The target is a bacterial integron gene cassette protein, and the shown sequence may be one domain of it: MTDTPLNPDAVHDRESFIRFVEALIRDREQAENLERDHPEMYRWGGANEWQNGSISSFLDCALAGAEAQDDWGVAQGPSWRDLAVFLFLGKIYE

The starting design is a nanobody, numbered here straight along its chain rather than by an antibody scheme: QVKLQESGGGLVQPGGSLRLSCASSVPVSSIVITGWYRQAPGKQRELVAGIFRGGRTGYADSVKGRFTISRDDAKNTVFLQMNSLTTEDTAVYYCNALYVYGGESAGYWGQGTQVTVSS

Computed backbone of the complex, before any changes:
């Protein structure tokens, strides 16, 4: 259950957004535990493909990644999918 | 229980090449990171190369450009291609795989394979 791939494009309502964020939290906690417990093995990169380990780098890369996407933020009104994509880019965007 | 078996070590002259294999009893795609370590007599074990589940790799400065780590999921094997070997590369080489199950992590070591670089 905790190993389900994160998919921001599957987020379409409040409940799927909550489940996505809960999964992202667990994924971040696991990455932190792995890096703490095995610092030598993770010297060349974050666990679970996390590219950003600080709050400032997470936010900076979420914004940079979202602004680079052609289809982010183009819908009239906020969308749950755009929120999930923003958070996901904070994890993976370099 | 994850079991790892190294092979491919041996005696080689300086400038030569060897390819080490680390065969896993579980799918290598289930392992979050695999590392190759080496230990020369009287020295601490050191990590020389690693490959993440997603395919990203990393290398110690002493081997960068000469060693290449790779993974073959169909063979459940991680490889270390070692080129331009020098006597400084003489060591027992170990693979270590980090596996995550049920939110806990566990590392597994192979028994090691000897690499000797000598003229």
């Amino acid at each position: 259950m905790t190993d389900t791939p994160l998919n921001p494009d599957a987020v379409h309502d409040r409940e799927s957004f909550i489940r996505f964020v809960e999964a992202l939290i667990r994924d971040r906690e696991q990455a932190e535990n792995l890096e703490r417990d095995h610092p030598e093995m993770y010297r060349w990169g974050g666990a679970n493909e996390w590219q950003n380990g600080s709050i400032s780098s997470f936010l900076d890369c979420a914004l940079a990644g979202a602004e680079a996407q052609d289809d982010w933020g183009v819908a009239q009104g906020p969308s749950w999918r755009d929120l999930a994509v923003f958070l996901f880019l904070g994890k993976i965007y370099e | 229980q994850v079991k790892l078996q190294e092979s491919g070590g041996g005696l080689v002259q300086p400038g030569g090449s060897l390819r080490l294999s680390c065969a896993s009893s579980v799918p290598v795609s289930s392992i979050v990171i695999t590392g190759w370590y080496r230990q020369a007599p009287g020295k601490q074990r050191e990590l020389v190369a690693g490959i993440f589940r997603g395919g990203r790799t990393g290398y110690a400065d002493s081997v960068k450009g000469r060693f290449t780590i790779s993974r073959d999921d169909a063979k459940n094997t991680v490889f270390l291609q070692m080129n331009s070997l020098t006597t400084e590369d003489t060591a027992v080489y170990y693979c270590n795989a980090l596996y995550v199950y049920g939110g806990e992590s566990a590392g597994y070591w192979g028994q090691g394979t000897q690499v000797t670089v000598s003229s």

Every structure and every effect described below is computed, the effects coming from a structure prediction model's score for the interface; none has been measured in a laboratory.

Trial 1 makes the edit Gly35→Glu in CDR1 of the starting design, which is the first incumbent. Provided Glu35 is present, the binder's hold on the target is predicted to loosen. In the incumbent, Gly35 makes only slight contact with the target's Met41, which lies on a helix. The variant's placement is too uncertain for its new contacts to be read. A plausible reason is that a large, charged side chain does not suit a spot where glycine has none. The incumbent stays.

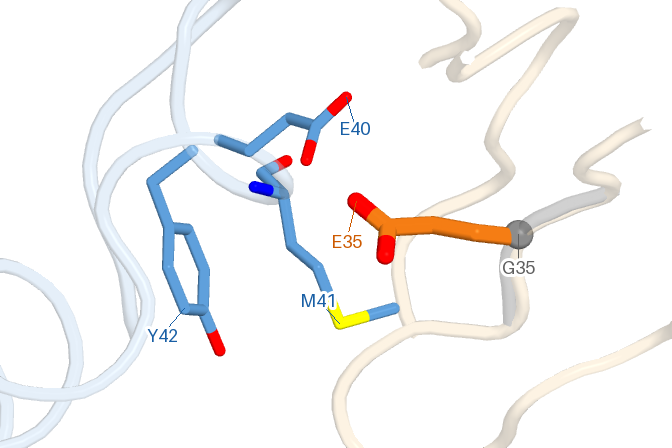
The Gly35→Glu edit laid onto the earlier design's pose, with the old residue in gray, the new side chain in orange and the target's Glu40, Met41 and Tyr42 in blue. In every panel, a dashed line is a polar contact in that particular model; the discussion ignores those that don't recur across predictions.

Trial 2 makes the edit Arg56→Ile in CDR2. Under this variant, interaction with the target is expected to be disfavoured. The incumbent's Arg56 lies against Gly45 in a target loop, and the model gives no dependable position for Ile56. Isoleucine gives up arginine's positive charge, which may be part of the cost. The incumbent is unchanged.

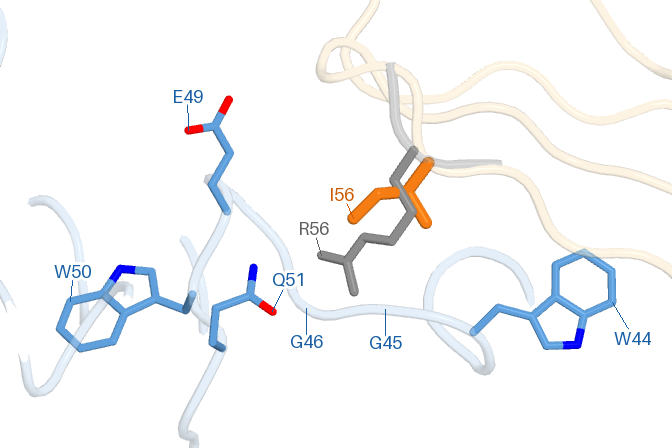
The Arg56→Ile edit near the target's Trp44, Gly45, Glu49 and Gln51.

Trial 3 makes the edit Gly58→Pro, also in CDR2. In this variant, the predicted interaction with the target is weakened. Gly58 only grazes the target's Trp44 in the incumbent, and the proline version cannot be placed reliably. Proline is both bulkier and stiffer than glycine, and the site may not accommodate that. The starting design remains the incumbent.

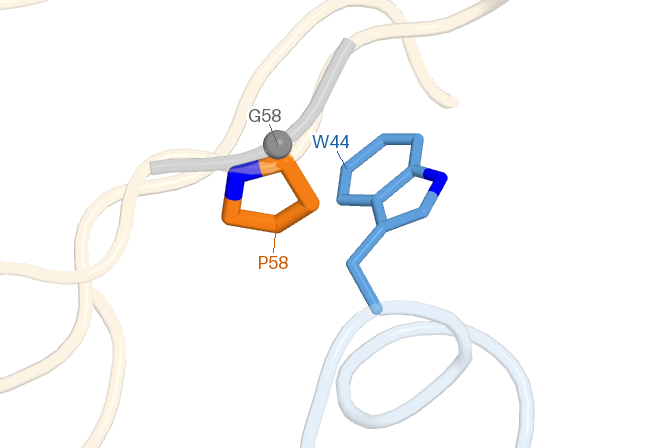
The Gly58→Pro edit laid onto the earlier design's pose, beside the target's Trp44.

Trial 4 combines Val32→Leu in CDR1 + Phe52→Val in CDR2. With both edits present, the binder's hold on the target is predicted to loosen. In the incumbent, Val32 makes light contact with the target's Tyr42, while Phe52 rests firmly against Tyr42 and Gly45. Neither replacement has a trustworthy modelled position. The loss of phenylalanine's broad aromatic ring may contribute, but the pair was not separated. The incumbent carries on.

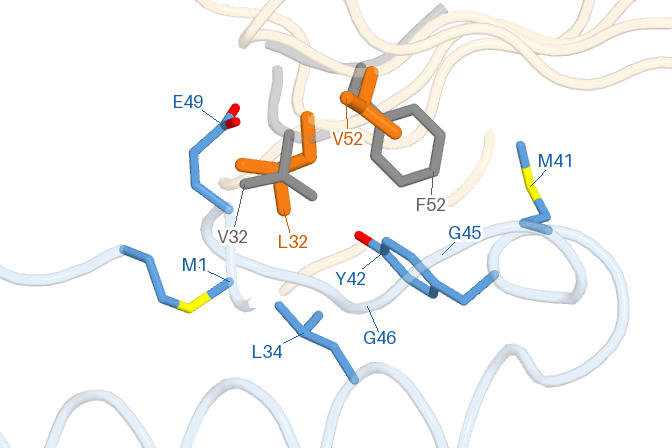
The Val32→Leu and Phe52→Val edits near the target's Leu34, Met41, Tyr42 and Gly45.

Trial 5 makes the edit Ser105→Arg in CDR3. Under this variant, interaction with the target is predicted to be disfavoured. Ser105 hydrogen-bonds to the target's His38 in the incumbent; with arginine, the model does not settle on a clear arrangement. A long, charged side chain may be a poor substitute for a small polar one here. The incumbent keeps its serine.

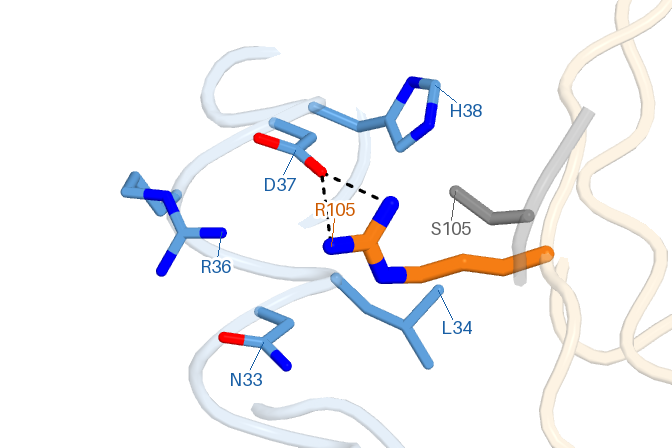
The Ser105→Arg edit near the target's Leu34, Arg36, Asp37 and His38.

Trial 6 makes the edit Tyr59→His in CDR2. In this variant, the interaction with the target is predicted to be preserved, with about the same result as before. Tyr59 touches the target's Trp44 lightly, and His59 does the same. Both side chains are aromatic and can take part in polar contacts, which may be why the swap matters so little. With no gain, the edit is not carried forward.

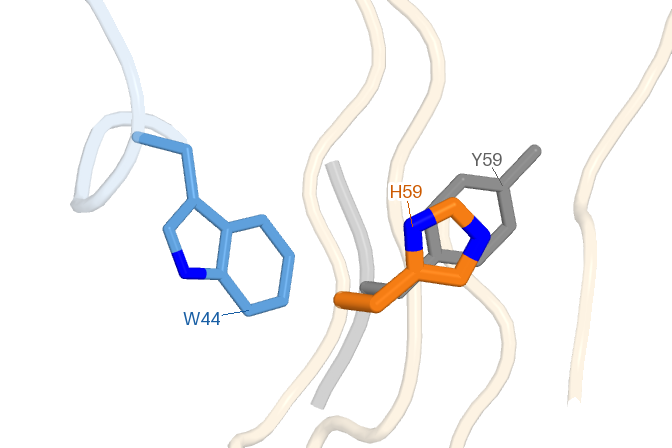
The Tyr59→His edit beside the target's Trp44.

Trial 7 combines Gly35→Arg in CDR1 + Gly54→Pro and Tyr59→His in CDR2. Provided all three are present, the binder's hold on the target is expected to loosen. The incumbent's glycines make slight contacts, Gly35 with the target's Met41 and Gly54 with Glu49, and Tyr59 grazes Trp44. The new contacts cannot be read with confidence. Since Tyr59→His alone changes little, suspicion falls on the two glycine replacements, both of which add bulk, but their shares are unknown. The incumbent stands.

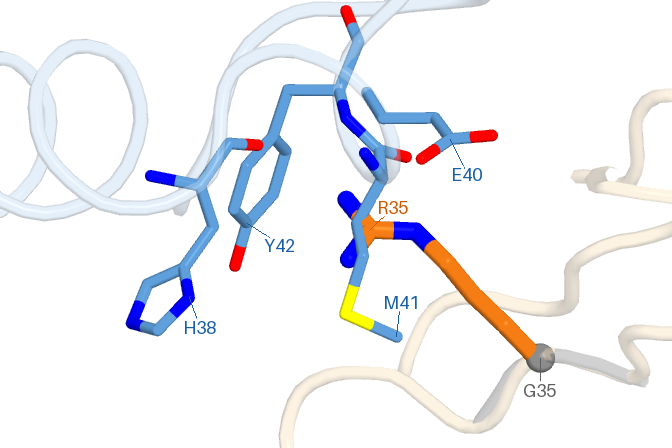
The Gly35→Arg edit laid onto the earlier design's pose, near the target's His38, Glu40, Met41 and Tyr42.

Trial 8 makes the edit Leu98→His in CDR3. Under this variant, interaction with the target is predicted to be disfavoured. Leu98 nestles against the target's His38 and Tyr42 in the incumbent, whereas the histidine model offers no reliable contacts. Histidine is more polar than leucine, so some greasy contact is probably lost. The incumbent retains Leu98.

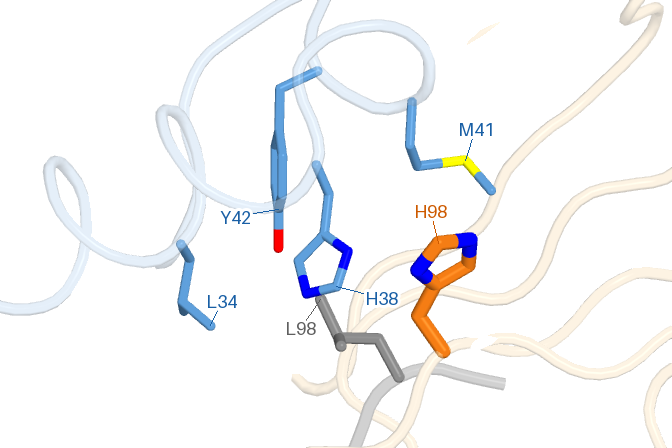
The Leu98→His edit near the target's Leu34, His38, Met41 and Tyr42.

Trial 9 combines Tyr59→Phe in CDR2 + Val100→Thr in CDR3. In this variant, the predicted interaction with the target is weakened. Tyr59 has its light contact with the target's Trp44, and Val100 sits against Leu34, on a helix. The double variant is not confidently docked. Threonine is close to valine in size but more polar, a likely disadvantage beside leucine, although the test does not isolate it. The incumbent does not change.

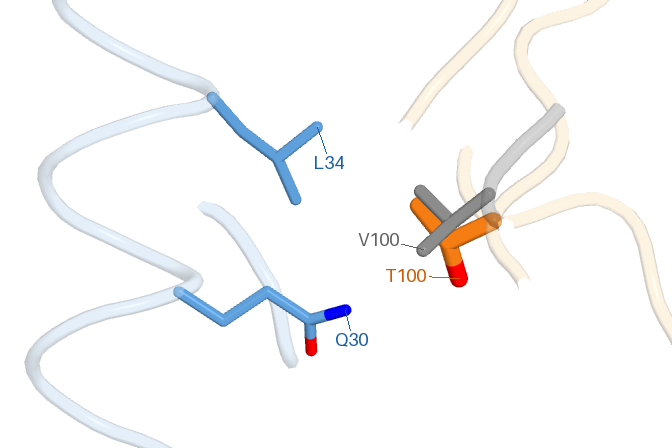
The Val100→Thr edit near the target's Gln30 and Leu34.

Trial 10 combines Ile33→Thr in CDR1 + Gly54→Leu and Tyr59→Phe in CDR2. With these edits together, the binder's hold on the target is predicted to loosen. Ile33 presses on the target's Met41 and Tyr42 in the incumbent, while Gly54 and Tyr59 make minor contacts with Glu49 and Trp44. None of the replacements can be located with assurance. Swapping nonpolar isoleucine for a more polar residue may hurt, but the three effects remain entangled. The incumbent holds its place.

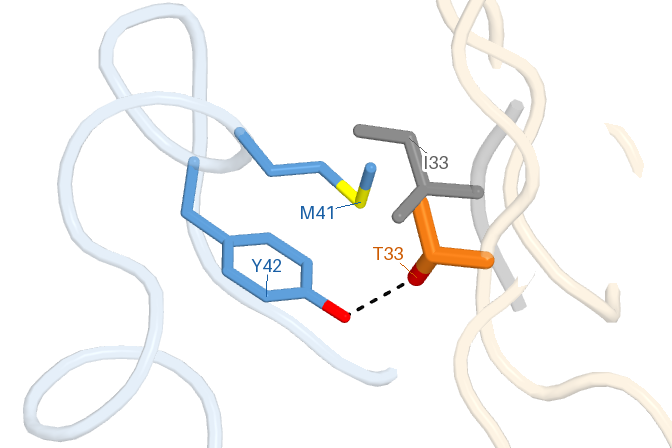
The Ile33→Thr edit near the target's Met41 and Tyr42.

Trial 11 combines Arg56→Gln + Gly58→Phe, both in CDR2. Under this variant, interaction with the target is expected to be disfavoured. In the incumbent, Arg56 lies against the target's Gly45 and Gly58 brushes Trp44; the altered loop has no well-determined pose. Glutamine is polar but lacks arginine's charge, and phenylalanine adds bulk, so either edit could be responsible. The starting design is still the incumbent.

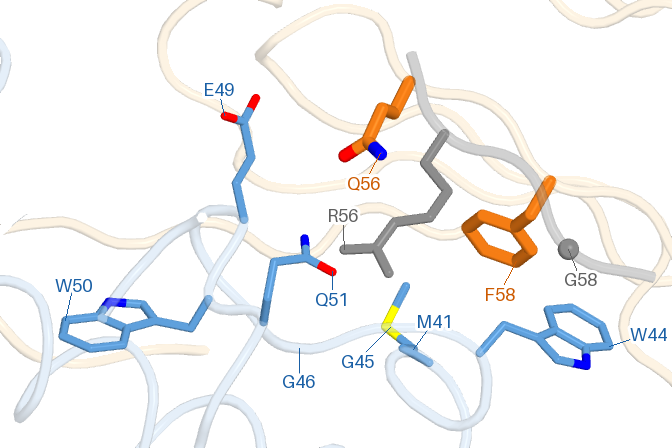
The Arg56→Gln and Gly58→Phe edits near the target's Trp44, Gly45, Glu49 and Gln51.

Trial 12 makes the edit Gly107→His in CDR3. In this variant, the predicted interaction with the target is strengthened. Gly107 has no steady contact with the target, but His107 hydrogen-bonds to the target's His38 and lies against both His38 and Met41. These gains come despite the loss of a hydrogen bond from the backbone of the binder's Leu47 to Glu40. Histidine probably helps by supplying a polar, aromatic side chain where there was none. The edit is carried forward, and this design becomes the incumbent.

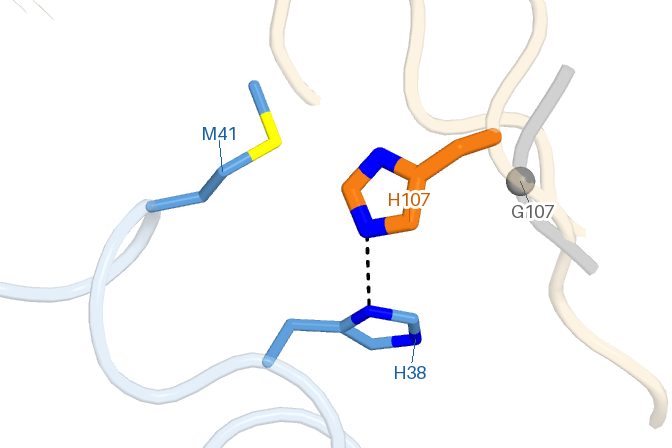
The Gly107→His edit near the target's His38 and Met41.

Trial 13 combines Gly58→Tyr + Tyr59→Leu in CDR2 of the new incumbent. Provided both are present, the binder's hold on the target is predicted to loosen greatly. Both original residues make slight contact with the target's Trp44, and neither replacement has a dependable position. The pair puts a bulky ring where there was no side chain and removes one next door; which matters more is unresolved. The incumbent with His107 stays.

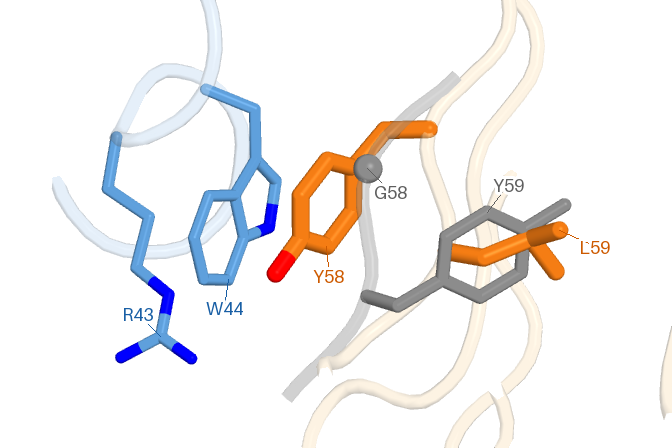
The Gly58→Tyr and Tyr59→Leu edits near the target's Arg43 and Trp44.

Trial 14 combines Gly50→Val + Phe52→Tyr + Tyr59→Phe, all in CDR2. Under this variant, interaction with the target is predicted to be favoured. Val50 now leans on the target's Trp44, which Gly50 only grazed. Phe52 already contacts Tyr42, Trp44 and Gly45; Tyr52 keeps these, adds Met41, and its side chain hydrogen-bonds to the backbone of Met41, Trp44 and Gly45. Phe59 makes a hydrogen bond to Trp44 through its own backbone. Tyrosine's hydroxyl group plausibly adds polar contacts while keeping the aromatic ring, but credit belongs to the trio. All three edits enter the incumbent.

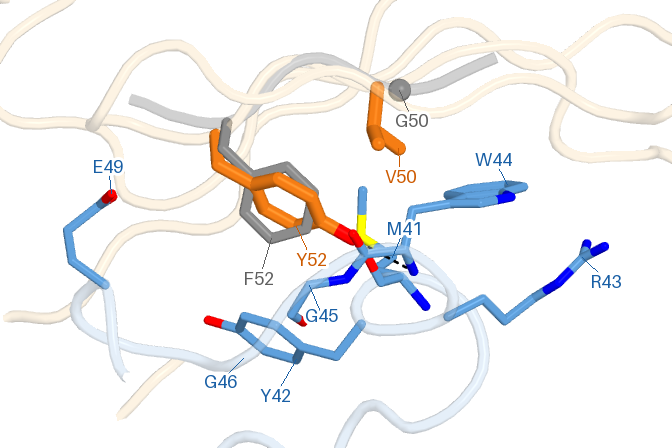
The Gly50→Val and Phe52→Tyr edits near the target's Met41, Tyr42, Trp44 and Gly45.

Trial 15 combines Val32→Met + Ile33→Val in CDR1. In this variant, the predicted interaction with the target is strengthened. Met32 lightly touches the target's Gln30, Leu34, Tyr42 and Asn48, where Val32 reached only Tyr42. Val33 keeps isoleucine's contacts with Met41 and Tyr42. Elsewhere, the binder's Arg53 gains a hydrogen bond to Asn48 and Leu98 gains contact with Met41, while Val100 loses Leu34. Methionine's longer side chain may explain its wider reach, though the two edits are not tested apart. Both join the incumbent.

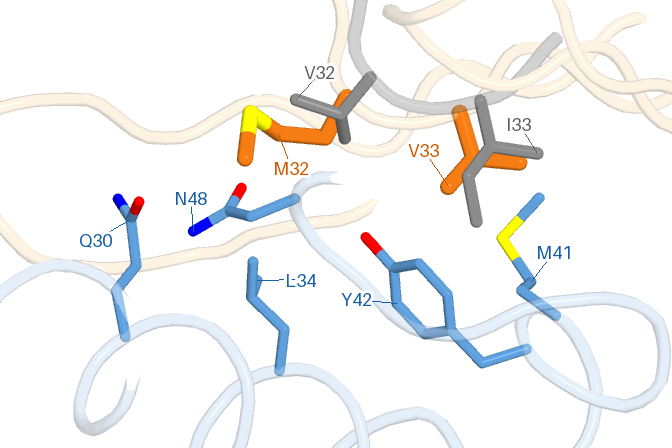
The Val32→Met and Ile33→Val edits near the target's Gln30, Leu34, Met41, Tyr42 and Asn48.

Trial 16 makes the edit Gly35→Ile in CDR1. Provided Ile35 is present, the binder's hold on the target is predicted to loosen greatly. Ile35 makes fuller contact with the target's Met41 than Gly35 did, and Arg56 gains a hydrogen bond to the backbone of Trp44. Against that, Leu47 loses its contacts with Glu40 and Met41, and Arg53 loses its hydrogen bond to Asn48. Added bulk at position 35 may disturb its surroundings, but the contacts alone do not account for so large a drop. The edit is set aside.

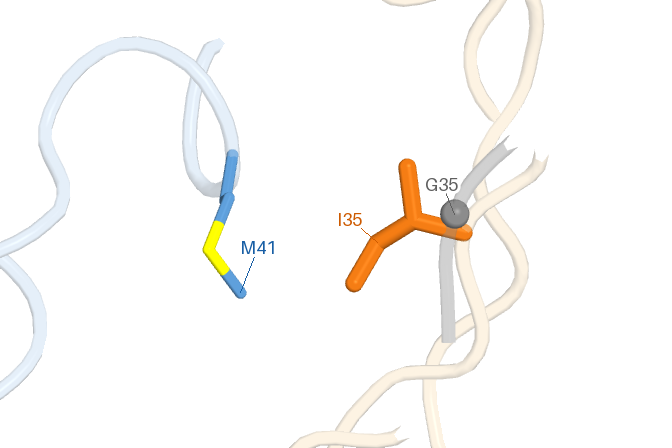
The Gly35→Ile edit beside the target's Met41.

The best design overall is therefore the one from trial 15, carrying Val32→Met, Ile33→Val, Gly50→Val, Phe52→Tyr, Tyr59→Phe and Gly107→His. It is predicted to be far better than the starting design, though its modelled interface is only moderately confident: QVKLQESGGGLVQPGGSLRLSCASSVPVSSIMVTGWYRQAPGKQRELVAVIYRGGRTGFADSVKGRFTISRDDAKNTVFLQMNSLTTEDTAVYYCNALYVYGGESAHYWGQGTQVTVSS

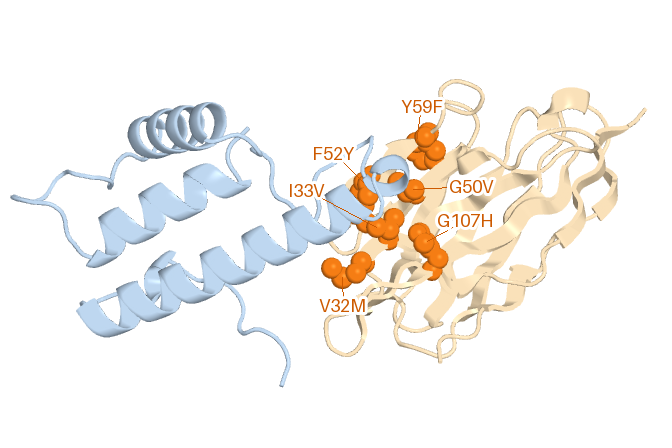
The whole final complex, with the target in pale blue, the binder in pale orange and the side chains that differ from the start as orange spheres.

The predictions favor a binder that meets the target's Met41 and Tyr42 with nonpolar and aromatic side chains. Position 33 works as isoleucine or valine, and Leu98 is better kept than changed to histidine. At position 52, an aromatic residue looks preferable, with tyrosine adding hydrogen bonds to the target's backbone; both changes tried there came with other edits, so this is a leaning.

Around the target's His38, small or moderate polar side chains are favored: Ser105 and His107 both hydrogen-bond to it in the final model. The benefit of His107 is the clearest single lesson, because that edit was tested alone. Arginine at position 105 is best avoided.

In CDR2, Arg56 appears worth keeping. In the final model it forms a salt bridge with the target's Glu94 and a hydrogen bond to Gln51, and neither uncharged replacement did well, although glutamine was tried only alongside another edit. Val50 suits the target's Trp44 within its successful trio. Position 59 tolerates histidine, while phenylalanine appears in both better and worse combinations, so its own effect is open.

Finally, the predictions favor leaving Gly35 and Gly58 alone. Every larger residue tried at either position accompanied a worse result, and at each position at least one was tested by itself. Gly54 may belong with them, but its replacements were never isolated.